A nanobody against a Methylobacterium DUF6894 family protein

This site asks a binder to handle charge and nonpolar surface together. Acidic loops lie beside aliphatic and aromatic side chains from strands and helices, and covering one kind of surface risks stripping water from the other. The target is a DUF6894 family protein, or possibly one domain of it, from an unclassified Methylobacterium.

Target sequence: MQRFYFDLADGVTTIRDEEGVEAANPDEALEAAEAVIQETRANGELAQLGDGWTLCIRADTETVLAILPVE

Starting nanobody: EVKLVESGGGLVQPGGSLRLSCAASGSISPFLLMGWYRQTPGKQRDLVADIFVRGNTNYGDSVKGRFTISRDNTKNTVYLQMNSLKPEDTAVYYCYGQKLAYPKYWGQGTQVTVSS

Backbone model:
């Protein structure tokens, strides 16, 4: 199990994940991140967020694994 | 450790006003969403108001027009101005914060009592 962090950013504001989530590997962390985006869309929160957000998946303070558009 | 601390609750007469504050510590970045829920004994927590990091707001039907939510992202603080208070507003008010869908952060609660 590794700990992965999901930060949300729009170029002006960064919402940094302080706790992270445990996943077995980076592929599972990616699946978890996509599930979070889909849930946020399904529950109407994505519409209230506004445009221009991206989700950044980190393995540690500086190691970025993936960047996903949030739409 | 992220902590949310409420203040400003108390006893007030009907028609009065109170201003609640909730400050977050242990986080150097703002929350995606901050807000307030309230709970009376034996019931689930109900949304009072929330506010997204860009300022979009939502209000519960029973408080629209009487309560105003605002936030100061530089202080990691959310405020609830409660006007025209009624006895049915009596509850424990909980501050709430969310970085992303999970995890969710809750304060310890502050009592608001509206009574003659």
């Amino acid at each position: 199990m590794q700990r992965f962090y999901f930060d949300l950013a729009d170029g002006v504001t960064t919402i940094r994940d302080e706790e992270g989530v445990e996943a077995a590997n980076p592929d599972e962390a990616l699946e978890a991140a996509e599930a979070v985006i889909q849930e946020t869309r399904a529950n109407g929160e994505l519409a209230q967020l506004g445009d221009g957000w991206t989700l950044c998946i980190r393995a540690d303070t500086e190691t970025v694994l993936a960047i996903l558009p949030v739409e | 450790e992220v902590k949310l601390v409420e203040s400003g609750g108390g006893l007030v007469q009907p028609g009065g006003s109170l201003r609640l504050s909730c400050a977050a510590s242990g986080s150097i970045s703002p929350f995606l969403l901050m807000g307030w829920y309230r709970q009376t004994p034996g019931k689930q927590r109900d949304l009072v108001a929330d506010i997204f990091v860009r300022g979009n707001t939502n209000y519960g039907d029973s408080v629209k027009g009487r309560f105003t939510i605002s936030r100061d992202n530089t202080k990691n603080t959310v405020y609830l101005q409660m006007n025209s208070l009624k006895p049915e507003d009596t509850a424990v008010y909980y501050c709430y914060g969310q970085k992303l869908a999970y995890p969710k952060y809750w304060g310890q609660g502050t009592q608001v009592t509206v009574s003659s």

All structures here are predictions, and each outcome comes from comparing computed interface scores, with nothing measured. Residues are numbered sequentially along each chain, without an antibody numbering scheme. Every mutation is in the nanobody, and every variant is made from and compared with the parent sequence, the best design up to that point.

1. With Pro30→Trp in CDR1, computed binding goes down sharply. The proline only grazes target Thr13, Thr14 and Ile15, and the variant has no reliable pose. The large indole may not fit beside this target loop, or CDR1 may need the rigidity of proline.

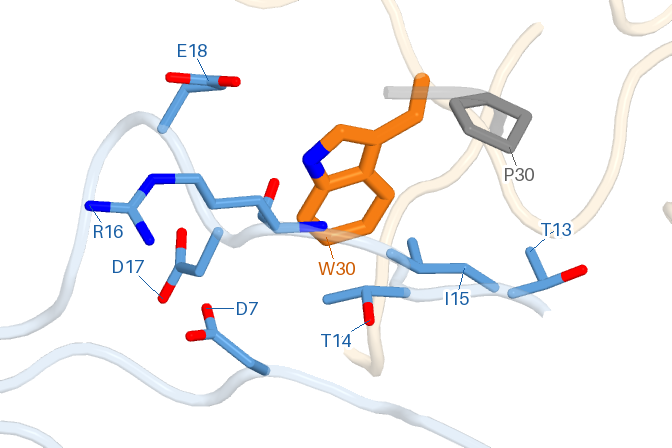
Pro30→Trp laid onto the parent's pose near target Thr13, Thr14 and Ile15, with the old side chain gray, the new one orange and target residues blue. The close-ups each come from a single predicted structure, whose polar contacts are dashed; the text counts only contacts that most of the models share.

2. Arg54→Tyr in CDR2 is far inferior by the score. The arginine forms a salt bridge with target Asp10, hydrogen bonds to the backbone of target Leu49 and Asp51, and rests against target Trp53. The variant cannot be placed with confidence. Tyrosine has neither the charge nor the spread of hydrogen bond donors that this spot appears to need.

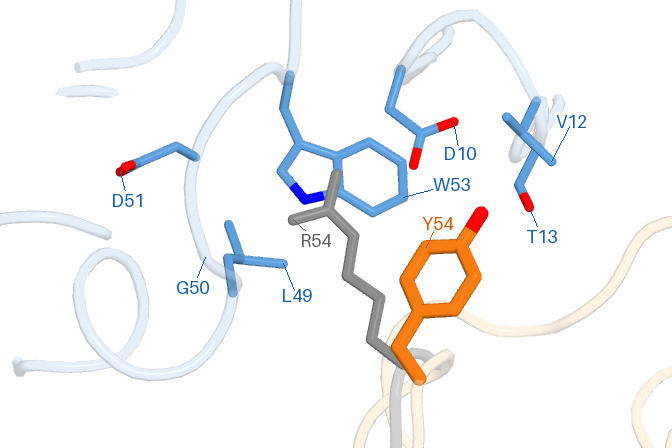
Arg54→Tyr laid onto the parent's pose near target Asp10, Leu49, Asp51 and Trp53.

3. Predicted affinity falls with Phe52→Ser in CDR2. The phenylalanine lies across target Glu45, Gln48 and Leu49, while the serine variant has no dependable pose. A side chain so short probably leaves this helical surface uncovered.

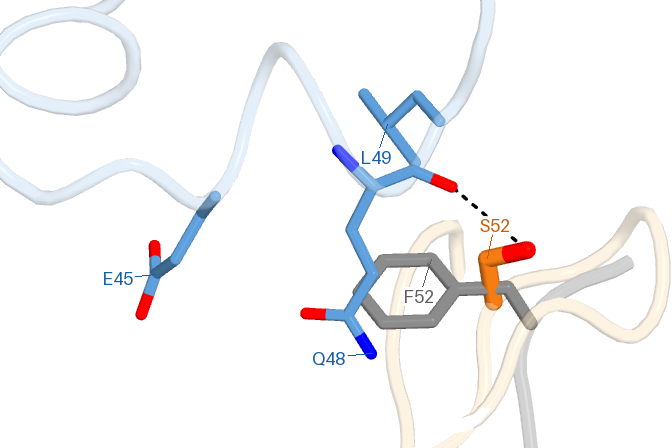
Phe52→Ser beside target Glu45, Gln48 and Leu49.

4. Tyr102→Arg in CDR3 makes computed binding go up. The tyrosine has no consistent contact, whereas arginine forms a salt bridge with target Asp17 and lies against target Gly20. Binder Ser27 also meets target Glu18, though binder Leu100 loses target Phe6. A long cation plausibly suits this run of acidic residues, and the variant becomes the parent sequence.

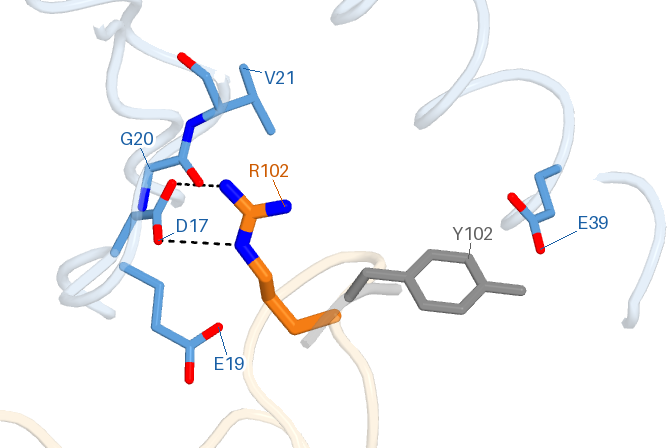
Tyr102→Arg beside target Asp17, Glu19 and Gly20.

5. Gly26→Lys in CDR1 is inferior by the score. Glycine just brushes target Glu18, and lysine finds no lasting partner. Binder Lys99 and Arg102 gain salt bridges with target Glu19, but binder Val2 and Ser27 lose their hold on target Glu18. The loop may depend on glycine's small size or backbone freedom, and a nearby acid does not ensure that a new lysine will pair.

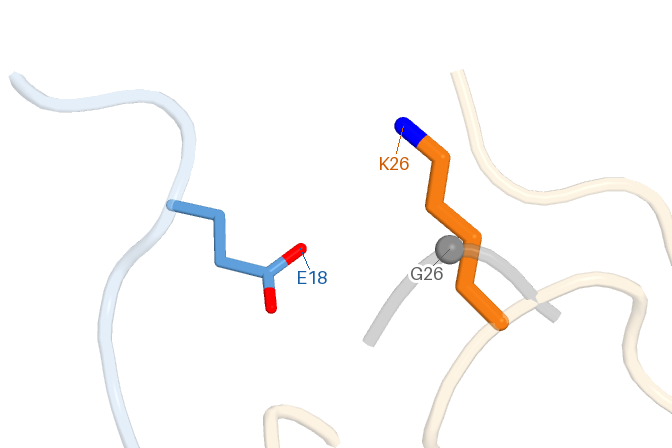
Gly26→Lys near target Glu18.

6. For Phe31→Ser/Arg54→Val, in CDR1 and CDR2, predicted affinity falls steeply. In the parent, Phe31 hardly reaches target Ile15, while Arg54 links target Asp10 to the backbone around Leu49 and Asp51. No trustworthy pose emerges for the variant. Valine cannot supply those polar bonds, which is a likely cause, but the serine may contribute too.

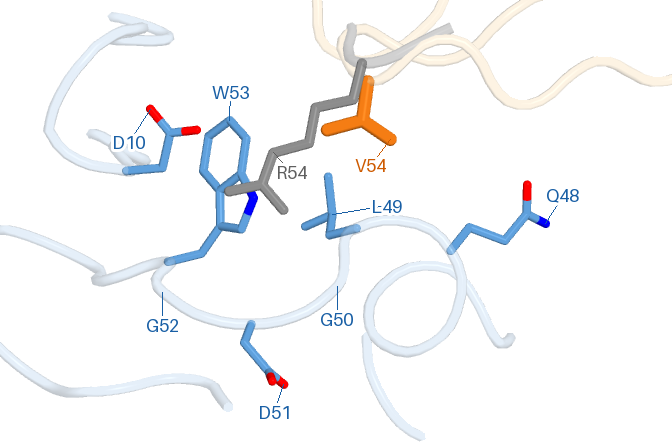
Arg54→Val near target Asp10, Leu49, Asp51 and Trp53.

7. Computed binding goes down with Arg54→Lys. Lysine keeps the salt bridge with target Asp10 and the packing on target Trp53, but drops the backbone hydrogen bonds to target Leu49 and Asp51. Binder Arg102 also loses its salt bridge with target Asp17. Charge alone seems insufficient here, since arginine's broad guanidinium can serve a carboxylate and backbone carbonyls at once.

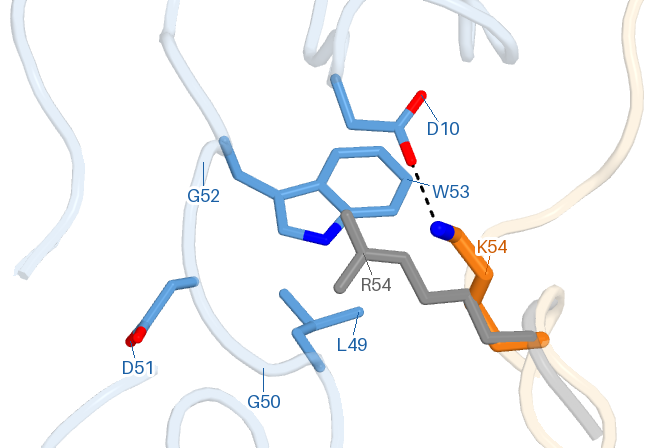
Arg54→Lys beside target Asp10, Leu49, Asp51 and Trp53.

8. Phe52→Tyr/Gln98→Lys, in CDR2 and CDR3, is superior by the score. Lys98 turns the glutamine's hydrogen bond with target Glu45 into a salt bridge. Tyr52 stays against target Gln48 but no longer packs on Glu45, and binder Leu32 gains target Leu8. The new charge pair is a plausible reason, although neither mutation is tested alone. Both are carried forward.

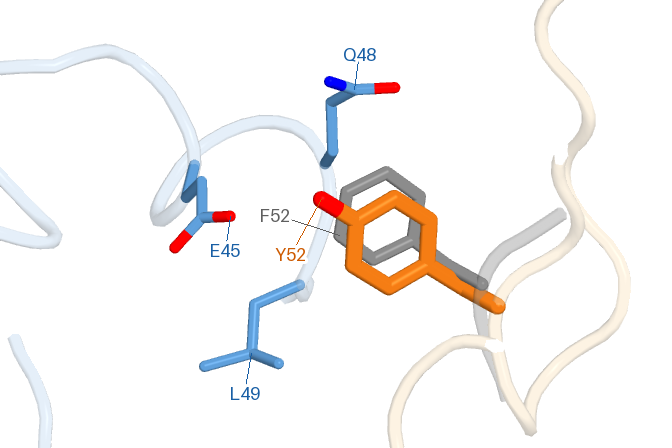
Phe52→Tyr beside target Glu45, Gln48 and Leu49.

9. Leu32→Ala in CDR1 leaves predicted affinity about unchanged. Leucine sits against target Leu8, Ile15 and Leu49, while alanine only skims the latter two. Binder Pro30 picks up target Thr13, which may compensate, or the leucine may contribute less than its contacts suggest. The parent sequence keeps Leu32.

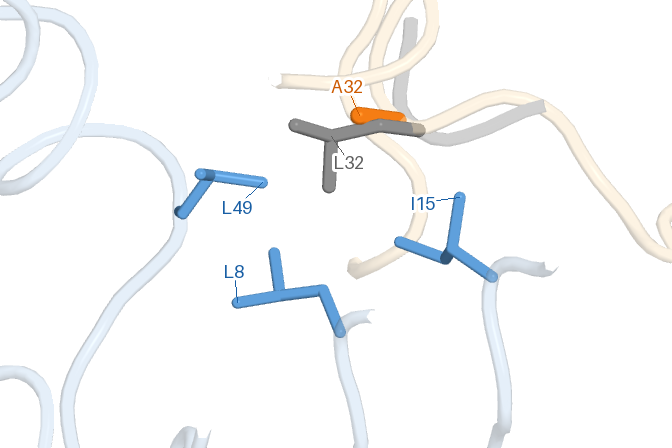
Leu32→Ala beside target Leu8, Ile15 and Leu49.

10. With Ser29→Glu/Val53→Ser, in CDR1 and CDR2, computed binding goes down. Glu29 still touches target Arg16 but lacks the serine's hydrogen bond to its backbone, and brings a negative charge close to target Glu18. Binder Lys99 loses its salt bridge with that same glutamate. Ser53 gives up most of the valine's packing on target Ile15 and Trp53. Repulsion and lost nonpolar contact could each be responsible.

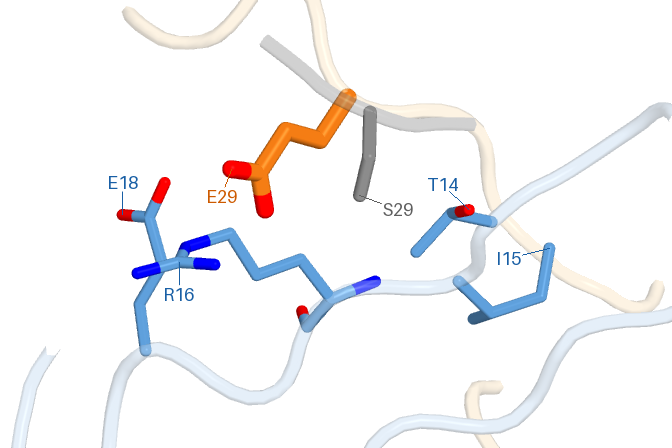
Ser29→Glu beside target Arg16 and Glu18.

11. Predicted affinity rises with Leu33→Ala in CDR1. Neither side chain makes a steady contact with the target, so direct contacts do not explain the result. Elsewhere, binder Ile28 gains packing on target Arg16 and a backbone hydrogen bond to target Glu18, and binder Lys98 settles against target Glu45. The smaller residue may let the loops seat differently. Ala33 joins the parent sequence.

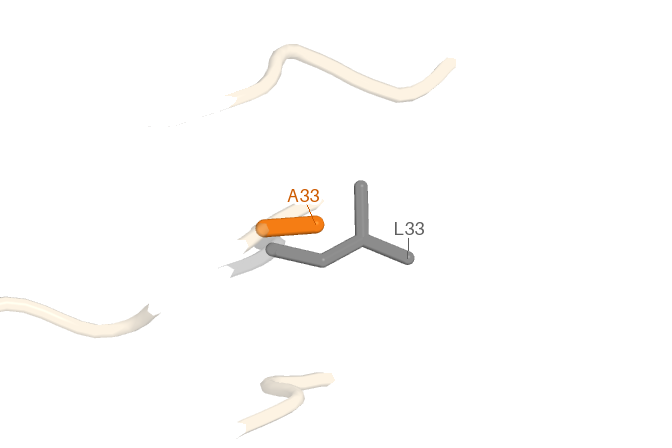
Leu33→Ala, with no target residue close enough to be drawn.

12. The CDR2 variant Tyr52→Trp/Arg54→Ser is inferior by the score. Trp52 covers target Glu45, Gln48 and Leu49 but lacks the hydrogen bond that Tyr52 makes to Glu45 in the current parent. Ser54 touches target Leu49 and bonds to the backbone of target Gln48, leaving behind the arginine's links to Asp10, Asp51 and Trp53. CDR1 contacts shift as well. Losing arginine could account for the result, so tryptophan's own effect remains unknown.

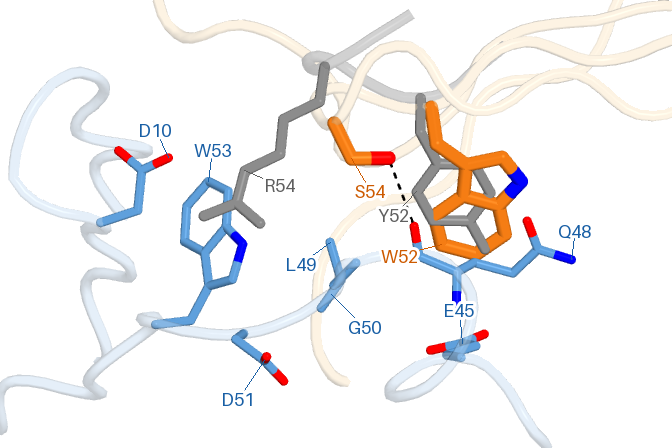
Tyr52→Trp/Arg54→Ser near target Asp10, Glu45, Gln48, Leu49 and Trp53.

13. Computed binding goes down by a wide margin for Ile28→Ser/Arg54→Gly, in CDR1 and CDR2. Ser28 keeps only a faint contact with target Glu18, without the isoleucine's packing on target Arg16 or its backbone hydrogen bond. Gly54 holds nothing steadily, and binder Asn56 loses its hydrogen bond to target Gln48. The variant seems to loosen both loops, and the cost cannot be divided between the mutations.

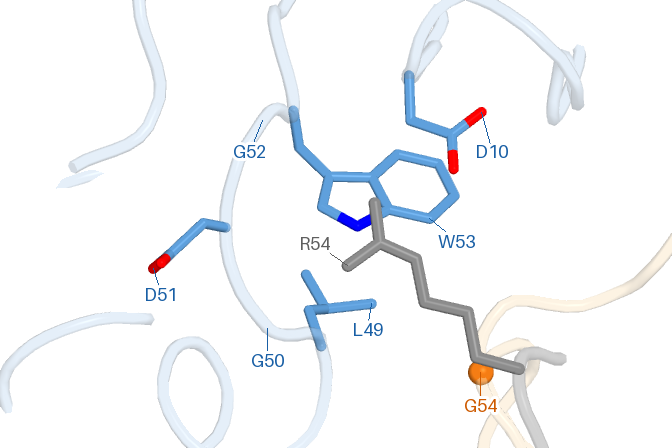
Arg54→Gly near target Asp10, Leu49, Asp51 and Trp53.

14. Under Gly26→Lys/Ser29→Asp, both in CDR1, predicted affinity falls. Lys26 again has no stable partner, and Asp29 is left grazing target Ile15, without the serine's hydrogen bond to the backbone of target Arg16. Binder Val2 and Ile28 also lose contacts along this target loop, although binder Lys99 gains a salt bridge with target Glu19. Because Lys26 alone is unfavorable in an earlier parent, the aspartate's share is uncertain.

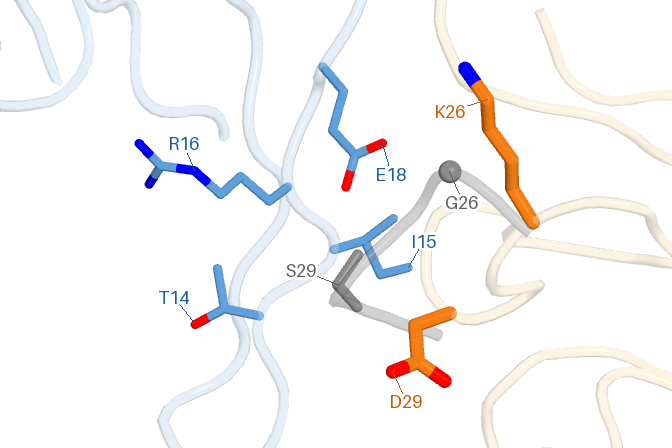
Gly26→Lys/Ser29→Asp near target Ile15, Arg16 and Glu18.

15. Leu32→Tyr is inferior by the score. Tyrosine retains target Ile15 and Leu49 and hydrogen bonds to target Glu45, but loses target Leu8. Meanwhile binder Tyr52 gives up its own bond to that glutamate, and binder Val2 and Ile28 lose packing on target Glu18 and Arg16. Since alanine is tolerated here, extra bulk disturbing the neighbors is a likelier explanation than the loss of Leu8 contact.

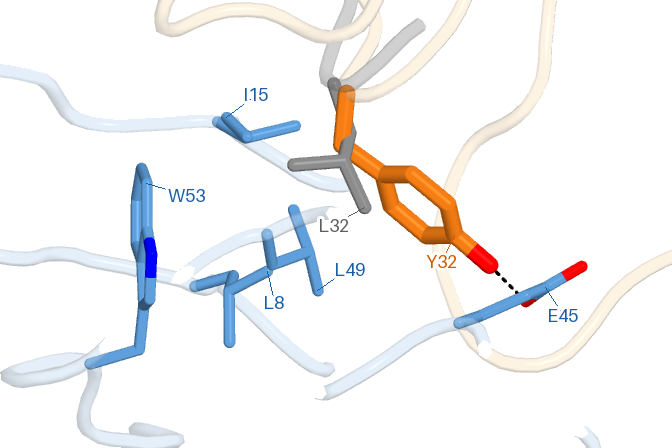
Leu32→Tyr beside target Leu8, Ile15, Glu45 and Leu49.

16. Val53→Thr/Arg102→Ala, in CDR2 and CDR3, brings a large fall in predicted affinity. In this parent, Arg102 forms salt bridges with target Asp17 and Glu19 and hydrogen bonds to the backbone of target Gly20, whereas alanine merely rests on Glu19. Thr53, though shaped like valine, makes only glancing contact with target Ile15 and Trp53. The lost charge pairs probably matter, but the threonine may add to the cost.

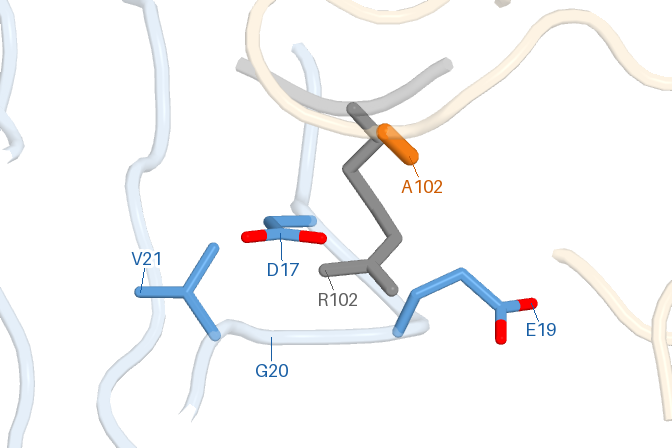
Arg102→Ala beside target Asp17, Glu19 and Gly20.

17. Computed binding goes down when CDR3 carries Lys99→Leu. Lysine lies along target Ile15, hydrogen bonds to the backbone of target Arg16 and pairs with target Glu18. Leucine only brushes the loop, and binder Ile28, Lys98 and Ala101 lose contacts too. The position appears to need both lysine's hydrocarbon stem and its charged tip.

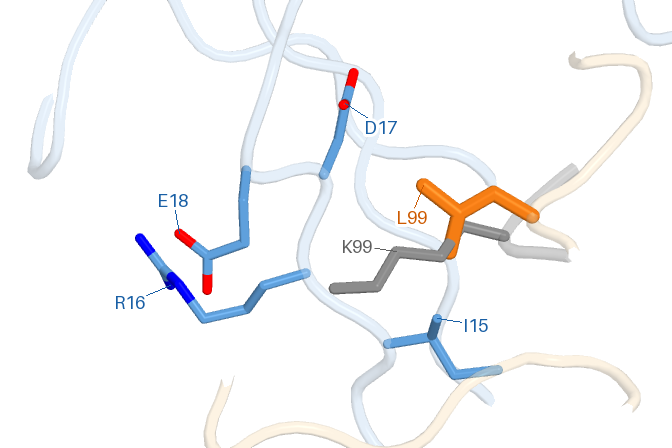
Lys99→Leu beside target Ile15, Arg16, Asp17 and Glu18.

18. Leu100→Thr in CDR3 is inferior by the score. Leucine nestles against target Leu8 and Val36, which threonine scarcely reaches, and neighboring binder Ala101 loses target Phe6 and Val36. A shorter, more polar side chain probably underfills this hydrophobic patch.

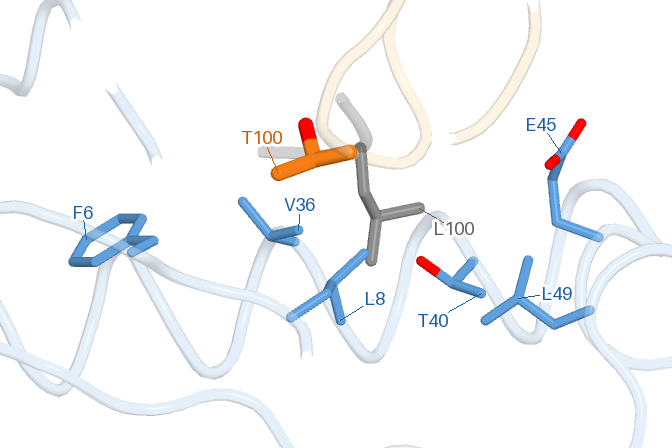
Leu100→Thr beside target Phe6, Leu8 and Val36.

19. With Arg102→Tyr, which restores the starting residue, predicted affinity falls. This time tyrosine lies against target Asp17, Glu19, Gly20 and Val21, hydrogen bonding to Asp17 and the Gly20 backbone. The salt bridges are gone, however, and binder Val2 and Ile28 lose packing. In agreement with variant 4, charge seems worth more here than broad neutral contact.

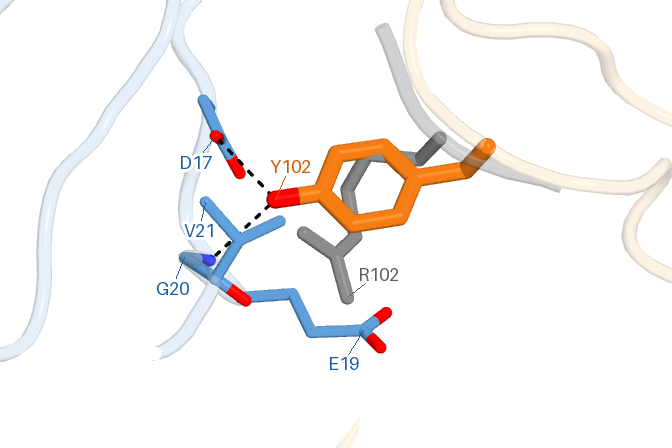
Arg102→Tyr beside target Asp17, Glu19, Gly20 and Val21.

The best design overall is variant 11, which carries Leu33→Ala/Phe52→Tyr/Gln98→Lys/Tyr102→Arg. It is far superior to the starting nanobody by the score, and its interface is predicted with confidence.

Final sequence: EVKLVESGGGLVQPGGSLRLSCAASGSISPFLAMGWYRQTPGKQRDLVADIYVRGNTNYGDSVKGRFTISRDNTKNTVYLQMNSLKPEDTAVYYCYGKKLARPKYWGQGTQVTVSS

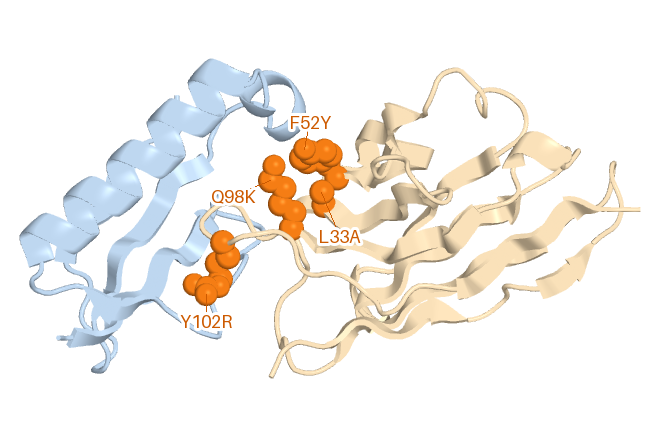
The final complex, with the target pale blue, the binder pale orange and side chains that differ from the start as orange spheres.

Against this target, the predictions favor positive side chains placed where they can pair with an acid and also bond to backbone. Binder Arg54 serves target Asp10 and the backbone of Leu49 and Asp51, and even lysine falls short there. Binder Arg102 and Lys99 engage the target loop from Arg16 to Gly20. Binder Lys98 and Tyr52 meet target Glu45, though they are supported only as a pair, while binder Asn56 and Asn58 hydrogen bond to target Gln48 and remain untested.

For nonpolar contact, the predictions favor leucine at binder position 100, against target Leu8 and Val36, and an aromatic ring at 52. Position 32 accepts leucine or alanine, and alanine is preferred to leucine at 33, apparently for indirect reasons. Binder Ile28, Ser29 and Val53 are reasonable to keep, although they are changed only alongside other mutations.

The computed results argue against replacing Gly26 with lysine, placing bulky aromatics at binder positions 30 or 32, and neutralizing 54, 99 or 102. More tentatively, they disfavor an acid at 29 and a polar residue at 53. Added charge or a new hydrogen bond appears to help only when the surrounding contacts largely stay in place.